The target is a bacterial 5-hydroxyisourate hydrolase.

Target sequence: MMSKLTTHVLDTMRGIPAAGLVIDLYRQAKDGTFRKLSSHATNADGRVDTPLLEGKTFRTGTYRLVFHAGSYLEPQGGSDFLDQIPIDFIISDPSRHTHVPLLLSAYGYSTYRGS

Starting nanobody, numbered sequentially along the chain: EVQLVESGGGLVQPGGSLRLSCAASGFRLRYYAMSWVRQAPGKGLEWIGRIDISGTIDYNPSLKSLVTISRDNSKNTLYLQMNSLRAEDTATYYCARGSPLYYFVPPSSLGALEYWGQGTTVTVSS

Here is the predicted structure of the unmutated complex.
């Protein structure tokens, strides 16, 4: 079992996975600033084809995922509220899988530590 | 209706500078990857660079020292600053909007560009 960081974006208003949603991943540096590690887009299932972190890159630290909700919502005719959704979280035990999903609608979202 | 209108072209002497503008309407520029492309007389299309929704800019390595891409989301306008212009920079310059799925294609891919402006012509001549 490989420990990794993963995500899943569900469009709860339409009841479907959020495909093509852009996600940026950051890690907090010692000076407190966040450094961008990578950018990804969700596939047809609302997941990222490659884990956001795995192997040696999956280590302790403070991280930020930025979900570009506005860009996803814009073609659907609605991006007048949610734009970017930053979620800061901690990886404290890299021997365990970390899953940070997003439940998204036009005017709200939820996240949690999944399994 | 999606429209892209380039402006700022004209005649400039070698060594000069020029800033091109691309006014976007019918969509919000901030939510799309945008590219600059040029075509010299009698030549094929040449990719200049792309700015994505997170602000990352990728440039054609052969042009990187000569150009700067920026955008002003409040004016819904994309810019191309060109410096130290040479005769070989004579071309029609286009801005283009990328597919919402731009992460699935290389930045230099022209086939993923869905909407194009009509272009603005730059002539570098002494």
């Amino acid at each position: 079992m490989m420990s990794k960081l993963t995500t899943h974006v569900l469009d709860t208003m339409r009841g479907i996975p959020a495909a093509g949603l852009v996600i940026d991943l950051y890690r907090q540096a010692k000076d407190g600033t966040f450094r961008k590690l990578s950018s990804h887009a969700t596939n047809a299932d609302g997941r990222v084809d490659t884990p956001l972190l795995e192997g040696k890159t999956f280590r302790t630290g403070t991280y930020r995922l930025v979900f570009h909700a506005g860009s996803y919502l814009e073609p659907q005719g609605g991006s007048d509220f949610l734009d970017q959704i930053p979620i800061d979280f901690i990886i404290s035990d890299p021997s365990r899988h970390t899953h940070v999903p997003l439940l998204l609608s036009a005017y709200g979202y939820s996240t949690y530590r999944g399994s | 209706e999606v429209q892209l209108v380039e402006s700022g072209g004209g005649l400039v002497q070698p060594g000069g500078s020029l800033r091109l503008s691309c006014a976007a309407s019918g969509f919000r520029l901030r939510y799309y990857a945008m590219s600059w492309v040029r075509q010299a007389p009698g030549k094929g299309l040449e990719w200049i660079g792309r700015i994505d929704i997170s602000g990352t800019i990728d440039y054609n390595p052969s042009l990187k020292s000569l150009v700067t891409i920026s955008r002003d989301n409040s004016k819904n306008t994309l810019y191309l600053q060109m410096n130290s212009l040479r005769a070989e920079d004579t071309a029609t310059y286009y801005c283009a909007r990328g597919s919402p799925l731009y992460y699935f294609v290389p930045p230099s891919s022209l086939g993923a560009l869905e909407y194009w402006g009509q272009g603005t012509t730059v002539t570098v001549s002494s």

Every structure and effect on binding here is computed by a prediction model, not measured.

## Design 1: Two CDR3 positions

Problem: The binder's Ser99 and Pro106 make no steady contact with the target. What do Ser99→Gly and Pro106→Ser do?

Solution: The design ranks higher, and both edits carry forward. Neither new residue makes steady contact, but binder Asp52 gains a salt bridge with target Lys36, and Pro100 settles against target Gly20. Tyr31 loses its hydrogen bond to target Asp83, and Tyr103 leaves target Ala41. A more flexible CDR3 may let the binder sit differently.

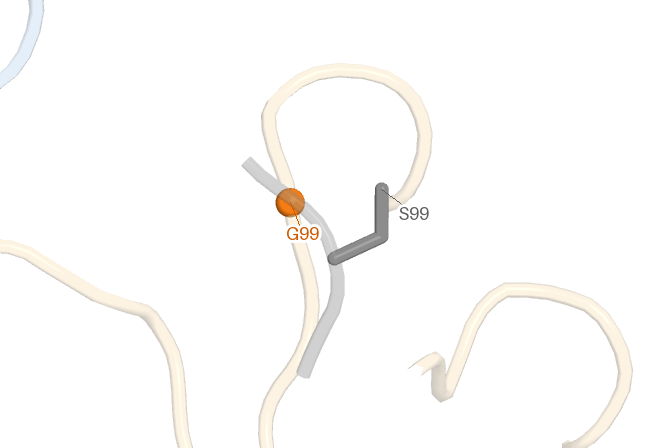
Ser99→Gly, with no target residue near enough to draw; close-ups show old side chains gray, new ones orange and target residues blue. Throughout, dashed lines are the polar contacts of just the one model drawn; the text goes by what most predictions agree on, which may be fewer bonds.

## Design 2: Ser54 and Pro100

Problem: Ser54 in CDR2 hydrogen-bonds to target Lys36, while Pro100 rests on target Gly20. How do Ser54→Ile and Pro100→Leu fare?

Solution: They rank far lower than design 1, with no reliable pose predicted. Isoleucine lacks serine's hydroxyl and leucine lacks proline's rigidity, so either edit could be responsible.

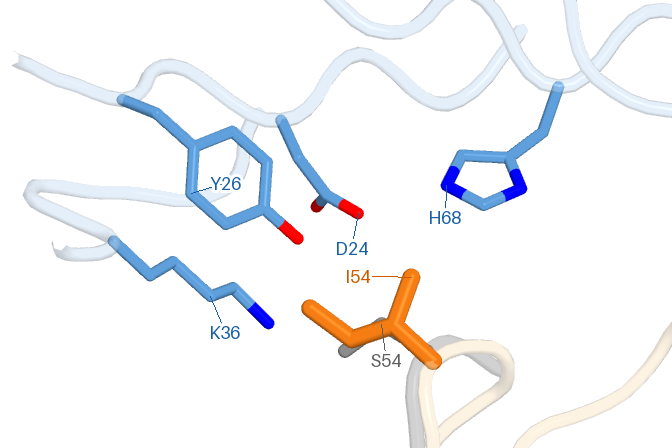
Ser54→Ile, overlaid on the earlier pose, near target Asp24, Tyr26, Lys36 and His68.

## Design 3: Tyr31 and Thr56

Problem: Tyr31 in CDR1 lies against Gly70, Ser71 and Glu74 of a target helix, its backbone hydrogen-bonding to Ser71. Thr56 hydrogen-bonds to target Lys36. What about Tyr31→Lys with Thr56→Glu?

Solution: This pair ranks lower, and its placement is uncertain. Glutamate could in principle pair with Lys36, but lysine is probably a poor substitute for a flat ring against the helix.

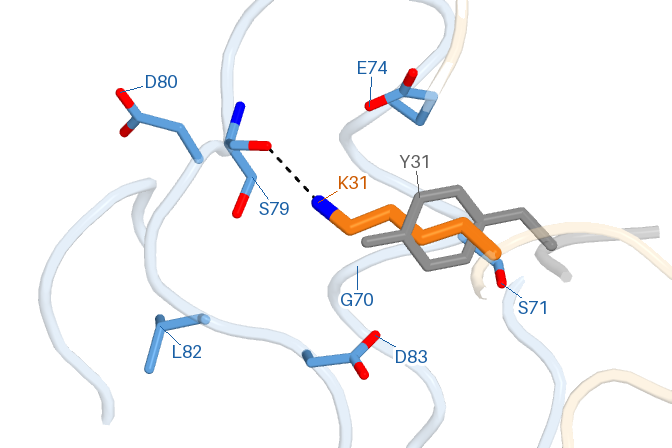
Tyr31→Lys beside target Gly70, Ser71, Glu74 and Asp83.

## Design 4: Arg28 and Tyr32

Problem: In the best design so far, Arg28 only grazes target Glu74, and Tyr32 brushes target Glu74 and Pro75. What follows from Arg28→Leu and Tyr32→Thr?

Solution: The result ranks far lower and has no dependable pose. Such light contacts hardly explain the drop, though losing a positive charge near Glu74 may contribute.

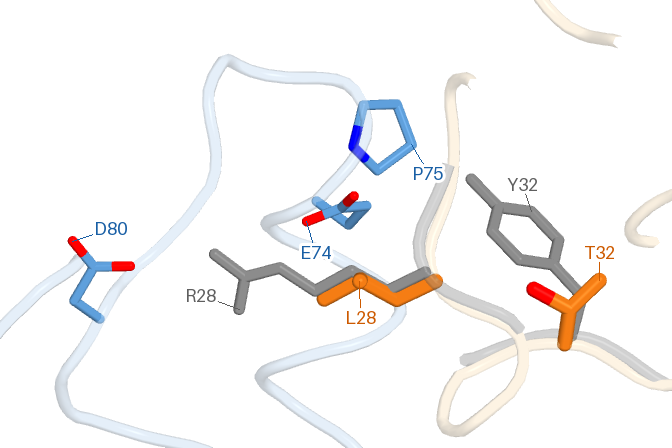
Arg28→Leu and Tyr32→Thr, overlaid on the earlier pose, near target Glu74, Pro75 and Asp80.

## Design 5: Pro100 and Phe104

Problem: Pro100 and Phe104 sit against two small target strand residues, Gly20 and Ala41 respectively. Where do Pro100→Asn and Phe104→Lys rank?

Solution: Lower than design 1, without a trustworthy pose. The loop may miss proline's constraint, or a long, charged lysine may fit poorly beside Ala41.

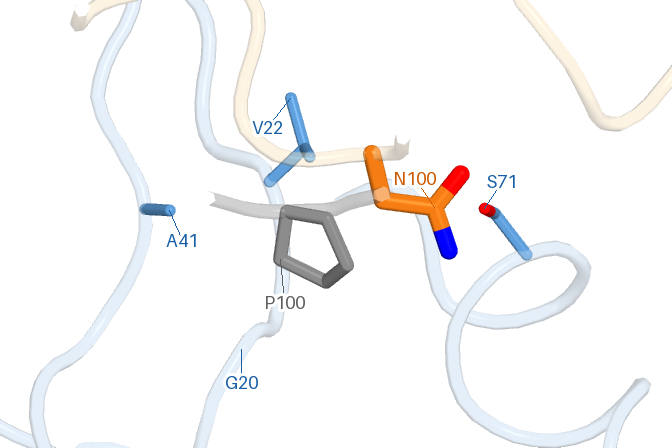
Pro100→Asn with target Gly20, Val22, Ala41 and Ser71.

## Design 6: Phe27 and Tyr103

Problem: Phe27 skims target Glu74, and Tyr103 lies across target Val22 and Ser39. What happens with Phe27→Val and Tyr103→Leu?

Solution: The design ranks far lower and cannot be placed with confidence. Leucine may cover the target's strands less well than tyrosine, and Phe27 may help shape CDR1.

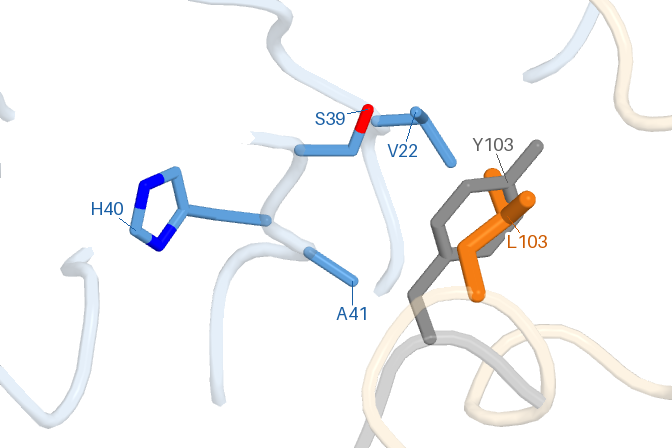
Tyr103→Leu, overlaid on the earlier pose, near target Val22, Ser39, His40 and Ala41.

## Design 7: Tyr32 and Ile53

Problem: Tyr32 lightly touches target Glu74 and Pro75, while Ile53 nestles against target Val22 and His68. How do Tyr32→Trp and Ile53→Met compare?

Solution: They rank about the same, so design 1 remains the best design so far. Trp32 makes no steady contact. Met53 keeps isoleucine's partners and adds a backbone hydrogen bond to target Gln84. Binder Tyr103 now rests on target Asp24 and hydrogen-bonds to it and Lys36. However, Ser54 and Thr56 lose their bonds to that lysine, and Tyr31 its backbone bond to target Ser71. The gains and losses plausibly cancel.

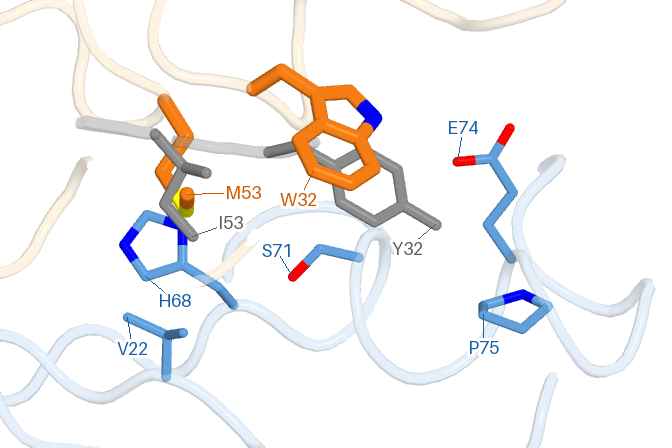
Ile53→Met and Tyr32→Trp with target Val22, His68, Glu74 and Pro75.

## Design 8: Arg28 and Tyr103

Problem: Arg28 just reaches target Glu74, and Tyr103 covers target Val22 and Ser39. What do Arg28→Ala and Tyr103→Ser do?

Solution: Together they rank far lower, and no clear pose emerges. Losing the charge, the ring's packing surface or both could account for it.

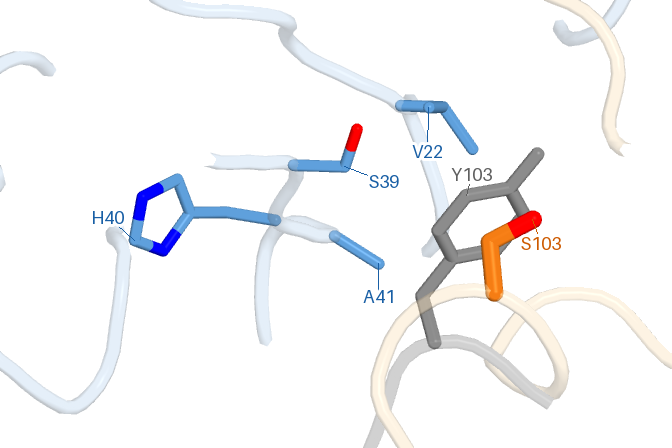
Tyr103→Ser, overlaid on the earlier pose, near target Val22, Ser39, His40 and Ala41.

## Design 9: Phe104 and Glu114

Problem: Phe104 leans on target Ala41, while Glu114, also in CDR3, has no steady target contact. What about Phe104→Asn with Glu114→Asp?

Solution: This ranks far higher and becomes the best design so far, carrying both edits forward. Asn104 still touches Ala41 and now hydrogen-bonds to its backbone, while binder Tyr103 gains contact with target His40. Asp114 has no steady partner. A small amide probably suits the strand's exposed backbone, with which a phenyl ring cannot form an ordinary hydrogen bond, though neither edit is tested alone.

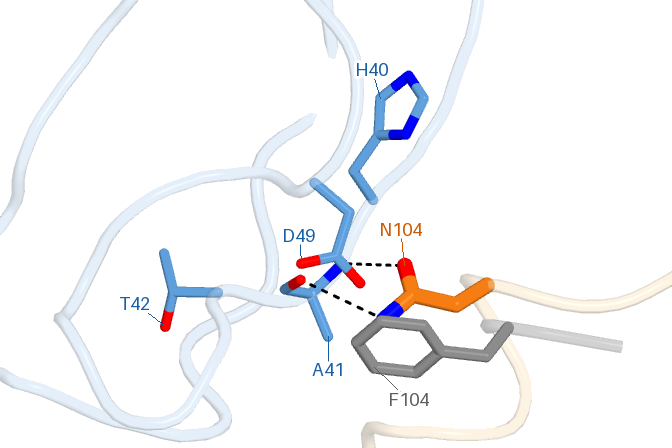
Phe104→Asn with target His40, Ala41, Thr42 and Asp49.

## Design 10: Arg30 and Ile53

Problem: Arg30 forms a salt bridge with Asp83 in a target loop, and Ile53 presses on target Val22 and His68. How do Arg30→Trp and Ile53→Ser fare?

Solution: They rank far lower than design 9. Trp30 finds no steady contact and Ser53 only grazes His68, although binder Tyr31 regains its hydrogen bond to Asp83. That bond apparently cannot replace a salt bridge and hydrophobic packing.

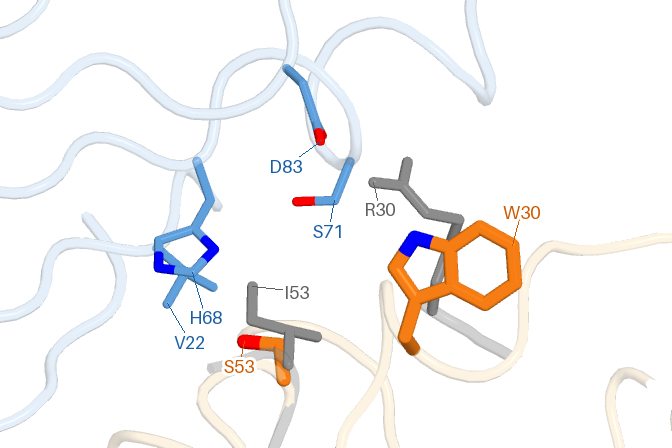
Ile53→Ser and Arg30→Trp with target Val22, His68, Ser71 and Asp83.

## Design 11: Pro100 and Asn104

Problem: Pro100 meets target Gly20, and Asn104 touches target Ala41 and bonds to its backbone. Where do Pro100→Asn and Asn104→Lys rank?

Solution: Far lower. Neither new residue holds a contact, and Tyr103 leaves target His40, though Arg28 gains a hydrogen bond to the backbone of target Ser79. The same pair of residues ranks lower in design 5, suggesting that it loosens CDR3's hold on the strands.

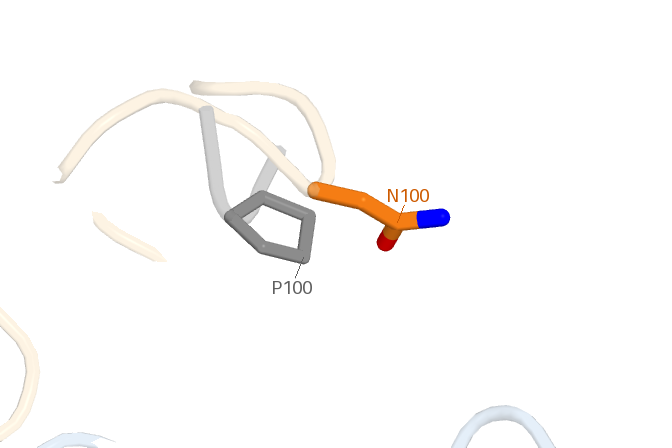
Pro100→Asn, with the old binder overlaid on the new pose and no target residue near enough to draw.

## Design 12: Asp52 and Ser54

Problem: Target Lys36 forms a salt bridge with binder Asp52 and a hydrogen bond with Ser54. What follows from Asp52→Arg and Ser54→Arg?

Solution: The design ranks far lower, with its pose unresolved. Two bulky positive side chains would likely repel and crowd the lysine.

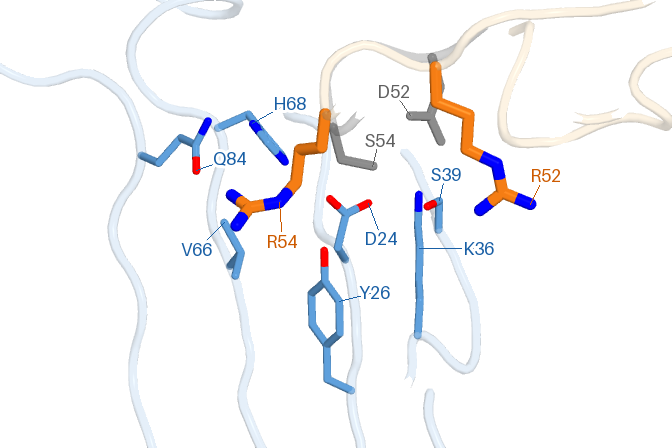
Ser54→Arg and Asp52→Arg, overlaid on the earlier pose, near target Asp24, Tyr26, Lys36 and His68.

## Design 13: Ile53 and Thr56

Problem: Ile53 contacts target Val22 and His68, and Thr56 hydrogen-bonds to target Lys36. What happens with Ile53→Thr and Thr56→Gly?

Solution: This version ranks far lower. Thr53 merely brushes His68, Gly56 makes no steady contact, and binder Ser54 also loses its bond to Lys36. As with serine, a small polar residue at 53 seems unable to cover Val22, though the missing Thr56 hydroxyl may matter too.

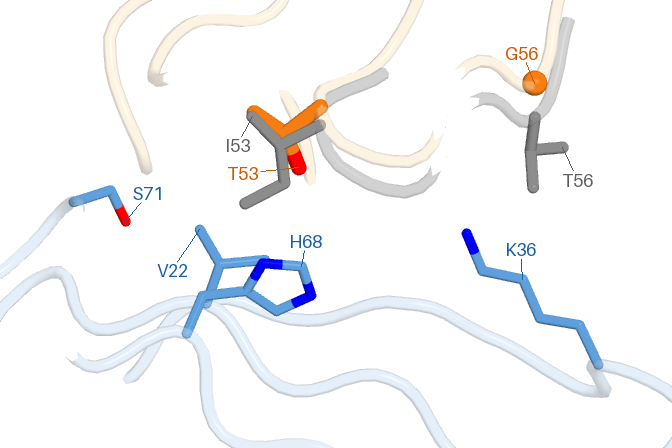
Ile53→Thr and Thr56→Gly with target Val22, Lys36, His68 and Ser71.

## Design 14: Tyr32 and Tyr103

Problem: Tyr32 skims target Glu74 and Pro75, and Tyr103 spans target Val22, Ser39 and His40. How do Tyr32→His and Tyr103→Trp compare?

Solution: Although both positions stay aromatic, the design ranks far lower and lacks a reliable pose. Position 32 accepts tryptophan in design 7, which hints at the larger ring at 103 as the cause, but histidine may have its own cost.

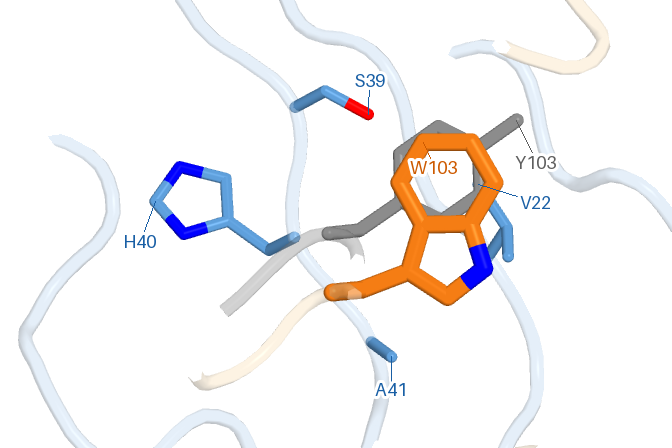
Tyr103→Trp with target Val22, Ser39, His40 and Ala41.

## Design 15: Arg28 and Ile53

Problem: In the best design so far, Arg28 forms a salt bridge with target Glu74, and Ile53 sits on target Val22 and His68. What do Arg28→Tyr and Ile53→Ala do?

Solution: They rank far lower, leaving the binder's placement uncertain. Tyrosine cannot form the salt bridge, and alanine is probably too short to replace isoleucine's packing.

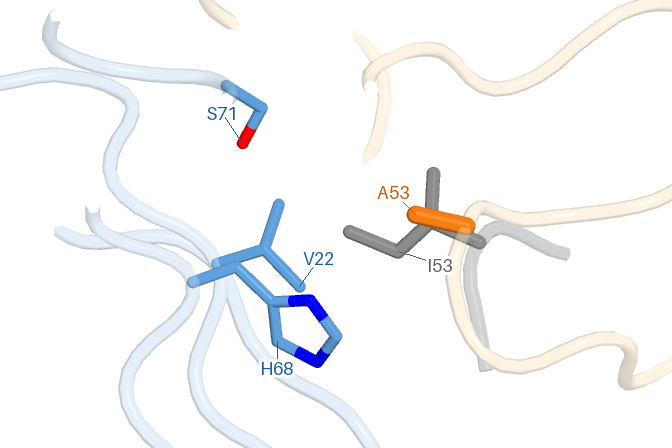
Ile53→Ala with target Val22, His68 and Ser71.

## Design 16: Asp52 and Tyr103

Problem: Asp52 pairs with target Lys36, and Tyr103 lies over target Val22, Ser39 and His40. What about Asp52→Asn with Tyr103→Phe?

Solution: The pair ranks far lower. Asn52 loses the salt bridge and only grazes Val22 and Ser39, while Phe103 rests on target Val22 and Ala41. Pro100 and Asn104 lose their packing on target Gly20 and Ala41. New hydrogen bonds link Tyr31 to target Asp83 and Asn104 to the backbone of target Thr42, and Tyr32 settles on target Glu74. The lost charge or hydroxyl seems to outweigh these gains.

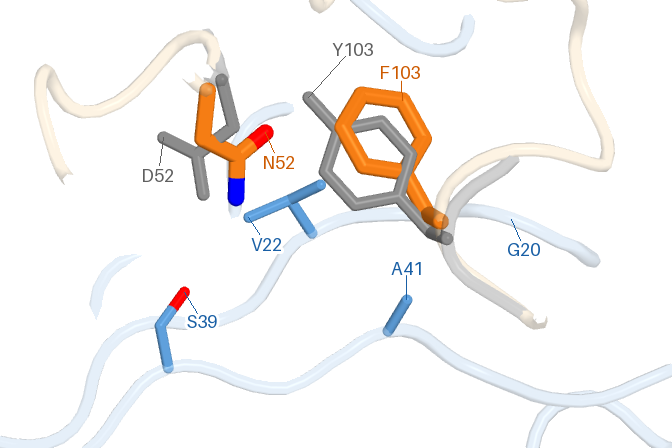
Tyr103→Phe and Asp52→Asn, with the old binder overlaid on the new pose, near target Gly20, Val22, Ser39 and Ala41.

## What this target wants

The best design overall is design 9, carrying Ser99→Gly, Phe104→Asn, Pro106→Ser and Glu114→Asp. It ranks far higher than the start, and its predicted interface is moderately confident.

Final sequence: EVQLVESGGGLVQPGGSLRLSCAASGFRLRYYAMSWVRQAPGKGLEWIGRIDISGTIDYNPSLKSLVTISRDNSKNTLYLQMNSLRAEDTATYYCARGGPLYYNVSPSSLGALDYWGQGTTVTVSS

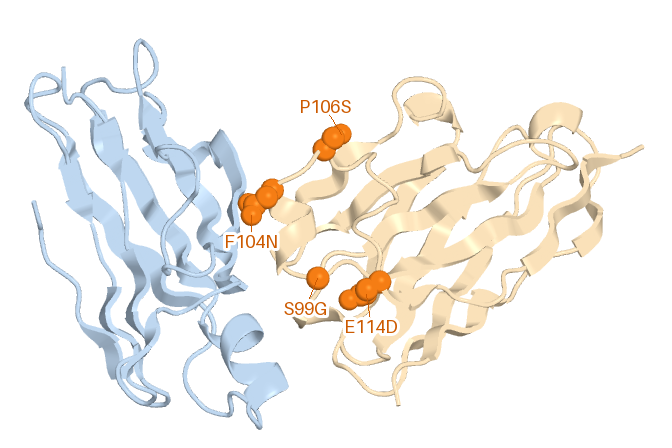
The final complex, with the target pale blue, the binder pale orange and side chains that differ from the start as orange spheres.

In CDR1, the predictions favor positive charges at 28 and 30, facing target Glu74 and Asp83, with the ring of Tyr31 against the helix. In CDR2, they favor acidic Asp52 and the hydroxyls of Ser54 and Thr56 around target Lys36, plus a sizeable hydrophobic residue at 53, isoleucine or perhaps methionine, on target Val22 and His68.

In CDR3, they favor Pro100 on target Gly20, Tyr103 across target Val22, Ser39 and His40, and a small amide at 104 to meet the backbone of target Ala41. Gly99 and Ser106 may help indirectly through loop shape.

Because the edits come in pairs, each single preference is an inference. Still, the predictions argue against removing the salt bridges, placing positive charges beside target Lys36, shrinking residue 53, or replacing Pro100 or Tyr103, the latter even with another aromatic residue.